Designing a small binder for a plant thioesterase domain

A surface that mixes hydrocarbon, exposed backbone and positive charge asks a binder to cover its greasy patches without stranding its polar groups. That is the problem at this site on a thioesterase domain-containing protein from flowering plants. All structures and outcomes here are computed by a predictive model, and none is measured in an experiment.

The target sequence: MDRSSLSSSSSSSSNRERLDVALHSFGFEFGEMSPQRVTGRLLVNPMCLQPFKVLHGGISALISESMASLGAHLASGLQRVAGIQLSINHVKSANLGDLILAEATPSSIGKTIQVWDVRIWKLSDPSNTESSKSLVSSSRVTLICNLPVPDHAKEAIENLRSQAKL

The starting binder, an 81-residue miniprotein: MTPAEQVLARFASFRGASIKAGPVRLPDGREPVAVVFVFRLEPDVPPRYAVLNPDGREIDHDSDDPALRALVERLIAEARQ

Here is the predicted structure of the unmutated complex.
């Protein structure tokens, strides 16, 4: 799978590729982006698999770190953030072809420290989200904010501001 | 290990962090401690300060409890010395 599968879904979503290039390369697509909630989805594809043909747990950790960082960035009013601790519980496997839904919500928003929870589900039936969801992983990410933004990152900030629900 | 020691051990793995002050008792009588952290993630970035409760959540300066707000402000001021 490559960028062509992502570009065929929406032209407006192409600007979101720069939000996290590594995560985008695995086919992840961000959904809602607000100070209270960040969502995304991933159709599990061959690039996401570990040697025993299930979703690599490291991809789950990457999703969690990226979504929490984005949420913390938005919740701080676009301040620079850095992850300082990630913990993840891997609950169930996900298989090739499963649709992964991810949601990050804050559990604590401080002036300097934020804590975000990230939950990742898989769907057995994409047409029936509520009754077919099962939990794949649950994560807690702690982030420090109020870091200065370097000049080379200012374009990324403006891109995010144009896409987010602030 | 005492509850205070368990809290401090939990934070030993926080990236770029050092404990500057604590553990201290919160004004509401809770036994868990508040600790003051100094975060030095990059050489040219000024350090950041935060007061955390035992589960790693920041004790907010905007708390409705004036005694808690004053405690947090004092702890950070002392840590900057």
């Amino acid at each position: 799978m490559d960028r062509s599968s992502l570009s065929s879904s929406s032209s407006s979503s192409s600007n979101r590729e720069r939000l996290d290039v590594a995560l985008h390369s695995f086919g992840f697509e961000f959904g809602e982006m607000s100070p209270q909630r960040v969502t995304g989805r991933l159709l599990v594809n061959p690039m996401c698999l570990q040697p025993f043909k299930v979703l690599h747990g490291g991809i789950s950790a990457l999703i969690s770190e990226s979504m929490a960082s984005l949420g913390a960035h938005l919740a701080s009013g676009l301040q620079r953030v850095a992850g300082i601790q990630l913990s993840i519980n891997h609950v169930k496997s996900a298989n090739l072809g499963d649709l992964i839904l991810a949601e990050a919500t804050p559990s604590s928003i401080g002036k300097t420290i934020q804590v975000w929870d990230v939950r990742i589900w898989k769907l057995s039936d994409p047409s029936n989200t509520e009754s077919s969801k099962s939990l794949v992983s649950s994560s807690r990410v702690t982030l420090i904010c109020n870091l200065p933004v370097p000049d080379h990152a200012k374009e990324a900030i403006e891109n995010l501001r144009s896409q987010a629900k602030l | 290990m005492t509850p205070a020691e368990q809290v401090l051990a939990r934070f030993a793995s926080f990236r770029g962090a050092s404990i500057k002050a604590g553990p201290v008792r919160l004004p509401d009588g809770r036994e868990p401690v508040a600790v003051v952290f100094v975060f030095r993630l990059e050489p040219d970035v000024p350090p950041r300060y935060a007061v955390l409760n035992p589960d790693g959540r920041e004790i907010d300066h905007d708390s409705d409890d004036p005694a808690l707000r004053a405690l947090v402000e004092r702890l950070i001021a002392e840590a900057r010395q």

Each design mutates the binder and is compared with the running best, initially this starting sequence.

Binder Asp62, in a loop, only grazes target Lys111. What does D62Y do?

Result: It is predicted to be strongly deleterious, and no reliable bound arrangement emerges. So faint a contact does little to explain the loss.

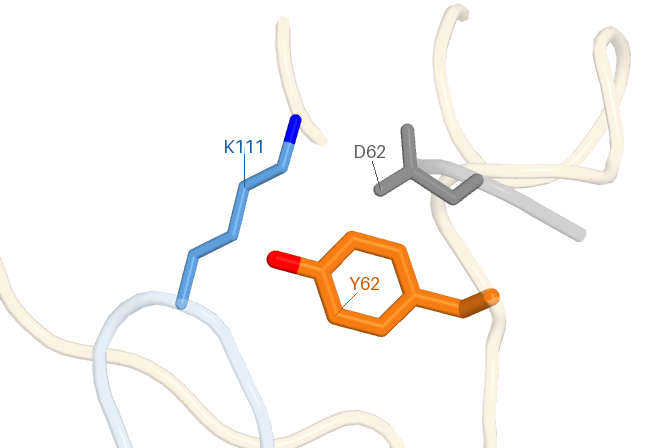
D62Y overlaid on the earlier pose near target Lys111, with the old side chain gray, the new one orange and target residues blue. Dashes in these pictures mark polar contacts in a single prediction; a bond that most other predictions lack is treated as absent in the text.

Arg48, on the binder's third strand, lies against target Ile144 and Asn146 and hydrogen-bonds to the Asn146 backbone. How does R48H fare?

Result: The modelled interaction gets weaker. Histidine keeps the hydrogen bond but gives up the packing, and binder Tyr49 loses its backbone hydrogen bond to target Thr112. A rigid ring may sit awkwardly here.

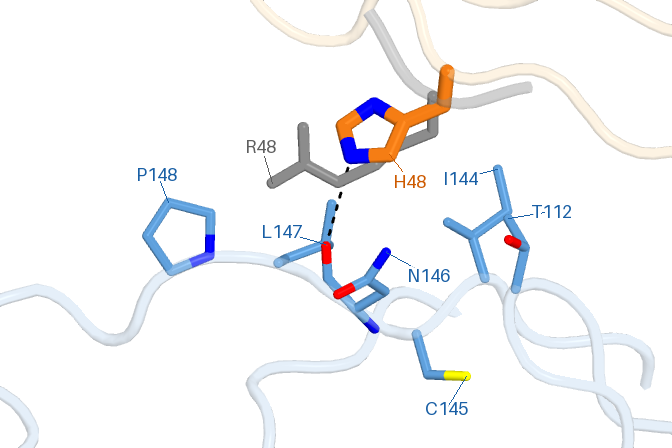
R48H near target Thr112, Ile144 and Asn146.

Binder Ala50 rests on target Thr112. Binder Arg57 hydrogen-bonds to target Ser107 and lies over Ser108 and Val115, close to the like-charged Arg140. What follows from A50N with R57W?

Result: The pair is predicted to be very harmful, leaving no dependable pose. Crowding at position 50 or loss of the arginine's hydrogen bond could be responsible.

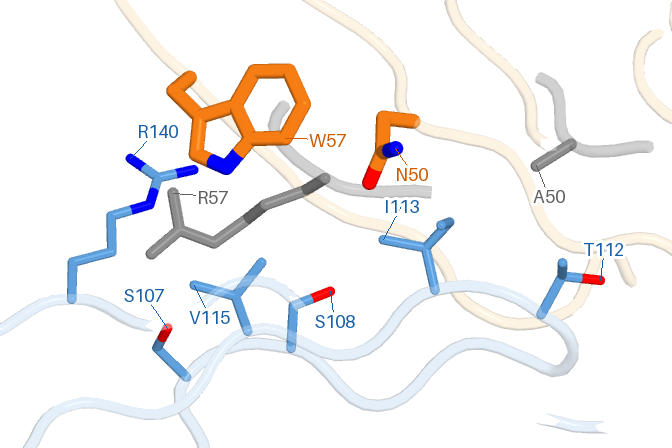
A50N and R57W overlaid on the earlier pose near target Ser107, Thr112 and Arg140.

Binder Glu58, in a loop, touches target Gly110 and Thr112 and hydrogen-bonds to the backbone of Lys111, Thr112 and Ile113. What about E58P?

Result: This is predicted to be deleterious. The binder shifts, proline settles against target Ser108, Gly110 and Ile113, and binder Phe14 leaves target Gln85. Proline's side chain cannot accept hydrogen bonds, which probably costs the loop its anchor.

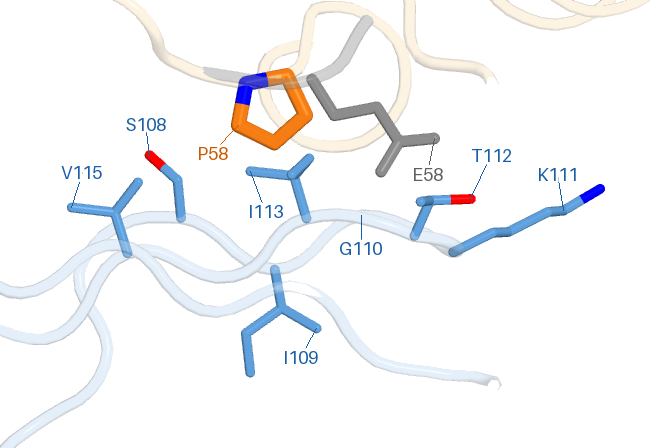
E58P beside the target stretch from Ser108 to Ile113.

Binder Ala50 meets target Thr112 from the third strand. What happens with A50L alone?

Result: The modelled interaction gets much weaker, with no convincing placement of the binder. There seems to be little room beyond a methyl group, which also fits the earlier design containing Asn50.

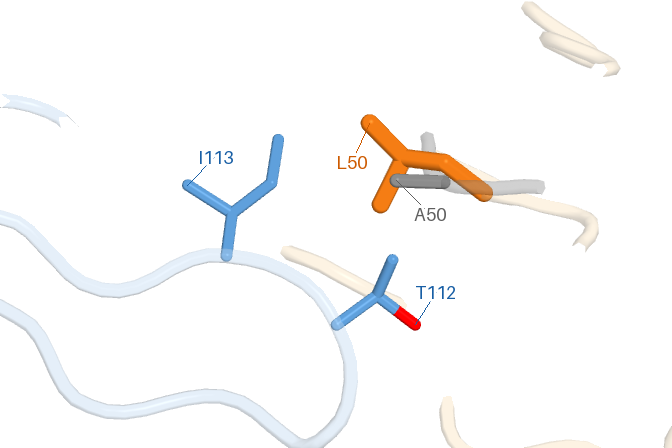
A50L near target Thr112 and Ile113.

Binder Leu41, in a loop, contacts target Ile144 and Leu147. Where does the isomer swap L41I lead?

Result: It is predicted to be neutral, and the running best stays. Isoleucine keeps Ile144 but lets go of Leu147, suggesting that this position need not touch the latter.

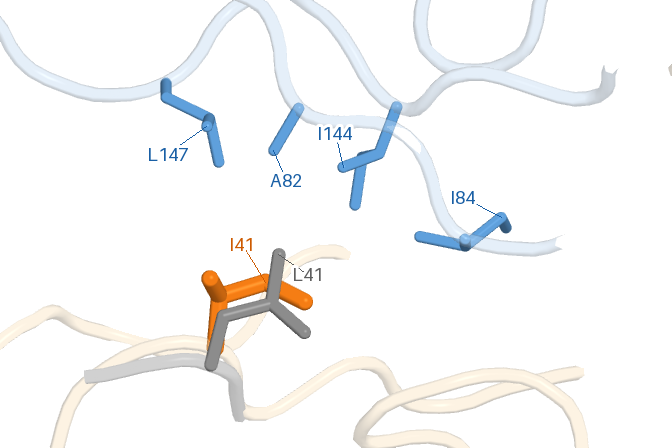
L41I near target Ile144 and Leu147.

Binder Glu42 forms a salt bridge with target Arg80, while binder Asp62 brushes target Lys111. How do E42S and D62P behave together?

Result: They are predicted to be highly deleterious, and no trustworthy complex forms. Serine cannot supply the salt bridge, but replacing Asp62 is costly in the tyrosine design too, so either mutation may be responsible.

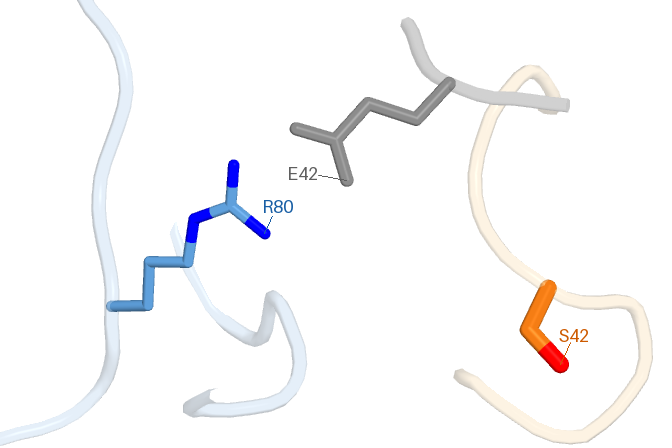
E42S overlaid on the earlier pose near target Arg80.

Suppose methionine replaces both binder Glu42, the partner of target Arg80, and binder Ala50, against target Thr112. What comes of E42M with A50M?

Result: The modelled interaction weakens sharply, and the pose becomes uncertain. Since leucine alone at position 50 does much the same, bulk there could suffice, leaving the salt bridge's worth unresolved.

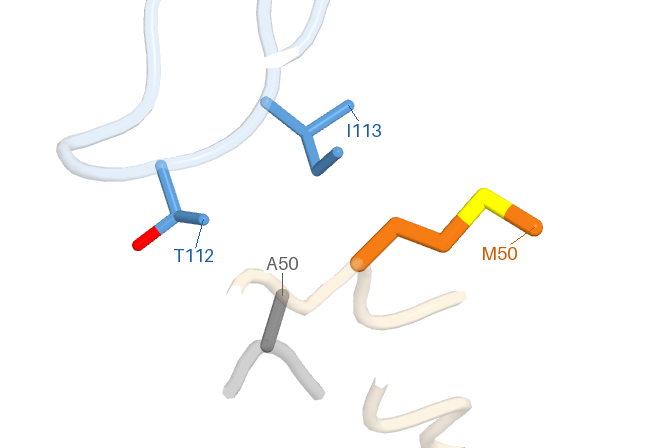
A50M overlaid on the earlier pose near target Thr112 and Ile113.

Binder Arg48 reaches along target Ile144 to the Asn146 backbone. What is the effect of shortening it with R48S?

Result: The mutation is predicted to be harmless, though it is not adopted. Serine only skims target Thr112, Ile144, Asn146 and Leu147, while binder Glu58 gains packing on target Ile113. The arginine's charge and hydrogen bond appear dispensable.

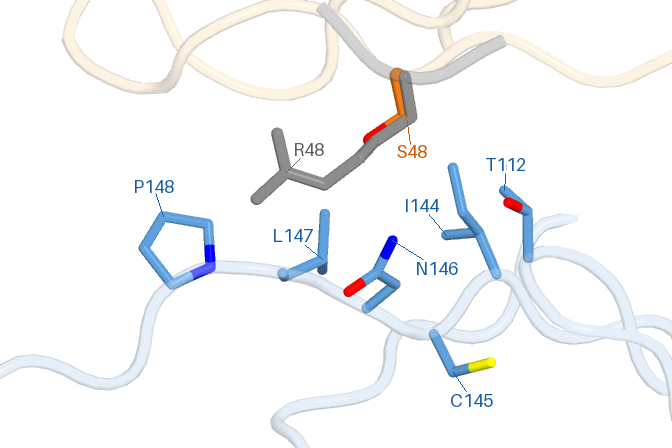
R48S near target Thr112, Ile144, Asn146 and Leu147.

Binder Leu52 sits on target Ile113, and the backbone of binder Asp55 hydrogen-bonds to target Arg140. What do the conservative mutations L52V and D55E bring?

Result: Together they are predicted to be severely harmful, with no well-defined binding mode. Valine may fall short of Ile113, or glutamate may reshape the loop; this design cannot distinguish the two.

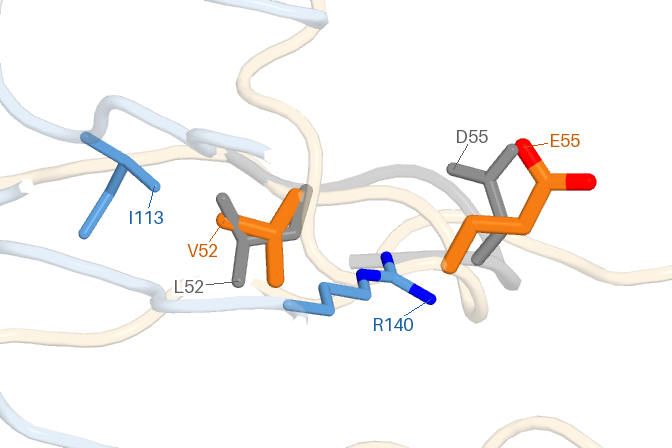
L52V and D55E near target Ile113 and Arg140.

Consider binder Arg48 again, lying against target Ile144 and Asn146. How does R48Y compare?

Result: The modelled interaction weakens. Tyrosine moves onto target Leu147 and Pro148, and binder Tyr49 loses its backbone hydrogen bond to target Thr112, just as with histidine. Rings at position 48 may displace the strand, whereas serine leaves that bond intact.

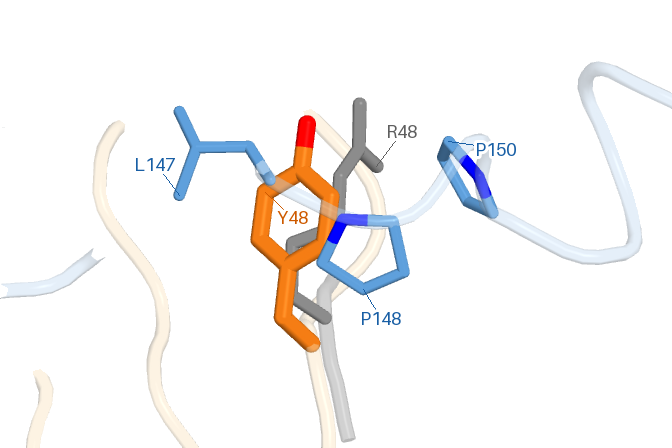
R48Y near target Leu147 and Pro148, with the old binder overlaid on the new pose.

Binder Phe14, in a loop, covers target Ile84 and Gln85. What does F14S change?

Result: It is predicted to be harmful. Serine scarcely reaches Ile84, probably leaving exposed the hydrocarbon that the ring buried.

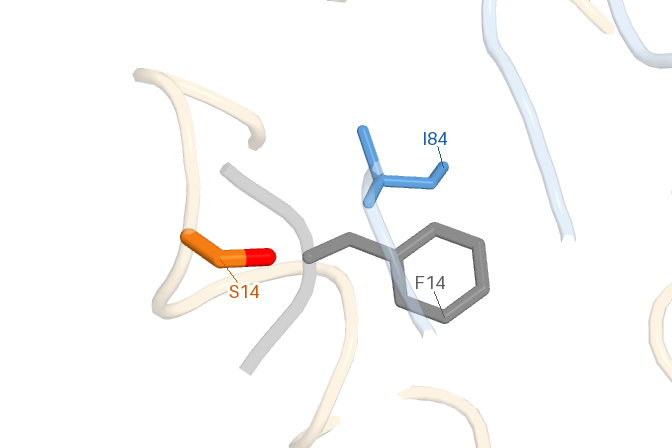
F14S near target Ile84, with the old binder overlaid on the new pose.

Binder Leu41 touches the hydrophobic target residues Ile144 and Leu147. What happens when L41D puts a charge there?

Result: The mutation is predicted to be beneficial and joins the running best. Aspartate makes no lasting target contact. Instead, binder Phe37 now packs against target Ile84, Ile113 and Ile144, while binder Phe39 leaves Ile113. The gain probably comes from this repacking, which the isoleucine variant does not show.

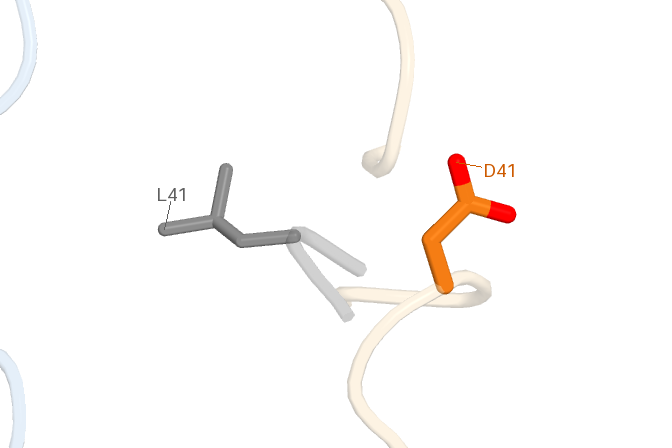
L41D with the old binder overlaid on the new pose and no target residue close enough to draw.

In this new background, binder Arg48 touches target Ile144 and bonds to the Asn146 backbone, while the backbone of binder Tyr49 bonds to target Thr112. What about R48Q with Y49N?

Result: The modelled interaction gets stronger, and both mutations are carried forward. Gln48 lies against target Ile144 and Leu147, and Asn49 preserves the backbone bond, although binder His61 loses touch with target Lys111. A slender, flexible side chain may suit position 48, but neither mutation can be credited alone.

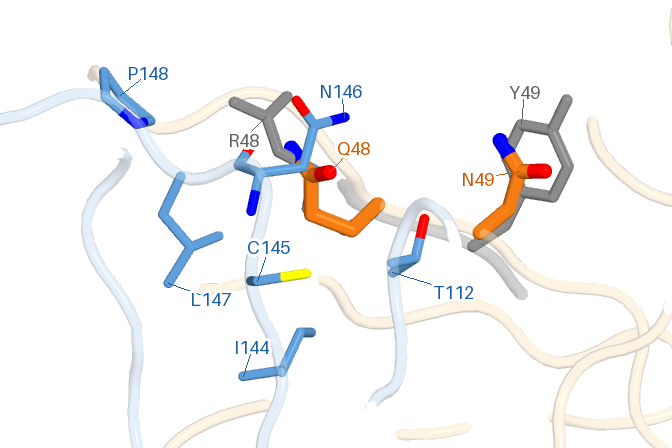
R48Q and Y49N near target Thr112, Ile144 and Leu147.

Binder Pro46 has no persistent target contact, and binder Asp55 meets target Arg140 through its backbone. How do P46E and D55T fare?

Result: They are predicted to be strongly deleterious. Glu46 stays clear of the target, Thr55 keeps the backbone bond, and binder Phe14 gains target Ala82. However, binder Phe39 and Gln48 lose target Ile144, and binder Arg57 loses target Val115. Either mutation might alter a loop that positions these residues.

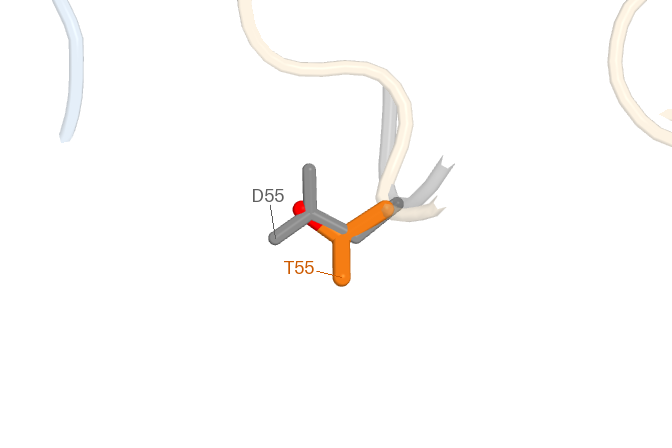
D55T, with no target residue close enough to draw.

Arg10, on the binder's first helix, sits near target Arg140, another positive charge. What does R10L do?

Result: This is predicted to be helpful and enters the running best. Leucine nestles against target Gln85, so the gain plausibly combines relief from repulsion with new packing.

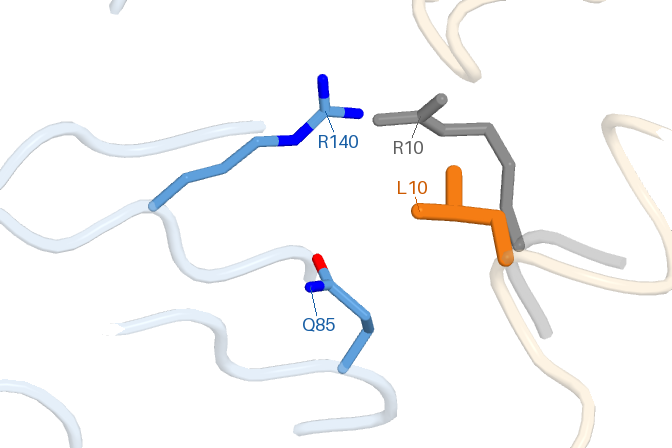
R10L near target Gln85 and Arg140.

Binder Gln48 lies on target Ile144 and Leu147, and binder Glu58 grips the target backbone from Lys111 to Ile113. What follows from Q48W with E58K?

Result: The modelled interaction gets far weaker, and no credible pose remains. Either mutation could contribute: tryptophan is another ring at position 48, and lysine cannot accept the hydrogen bonds that glutamate does.

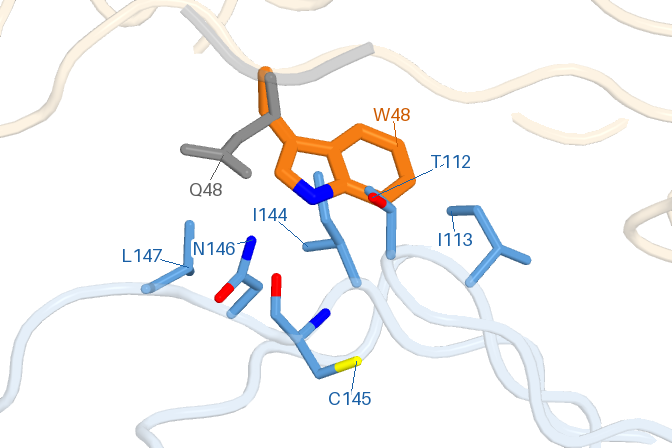
Q48W overlaid on the earlier pose near target Thr112, Ile144 and Leu147.

The best design overall carries R10L, L41D, R48Q and Y49N. It is predicted to be a large improvement on the start, with a confidently modelled interface.

Its sequence: MTPAEQVLALFASFRGASIKAGPVRLPDGREPVAVVFVFRDEPDVPPQNAVLNPDGREIDHDSDDPALRALVERLIAEARQ

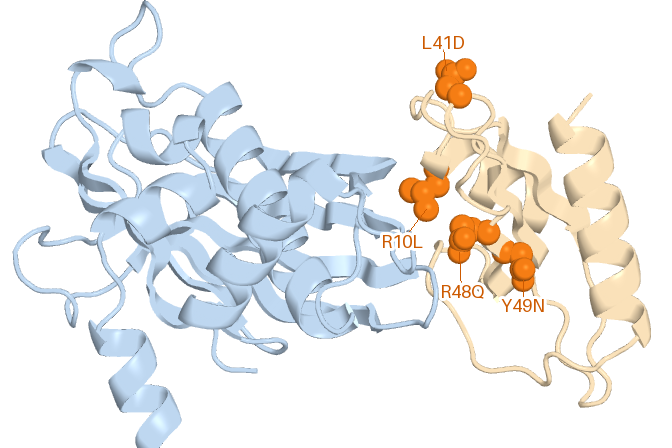
The final complex, with the target pale blue, the binder pale orange and the side chains that differ from the start as orange spheres.

What, then, does this target want? The predictions favor hydrophobic cover for target Ile84, Ile113, Ile144 and Leu147, supplied by binder Phe11, Phe14, Phe37, Phe39 and Leu52. Binder Leu10 is preferred over a positive charge near target Arg140, and aspartate at binder position 41 appears to help indirectly.

They also favor satisfying the exposed target backbone from Lys111 to Ile113 with binder Glu58, while binder position 49 holds target Thr112 through its own backbone. Binder position 50 should stay small, and position 48 suits a side chain without a ring, such as glutamine.

The models argue against shrinking binder Phe14, putting proline at position 58 or placing tyrosine at position 62. The links from binder Glu42 to target Arg80, binder Asp55 to target Arg140 and binder Arg57 to target Ser107 seem worth keeping, although these residues, like Leu52, are only ever mutated alongside another, so their individual value remains uncertain.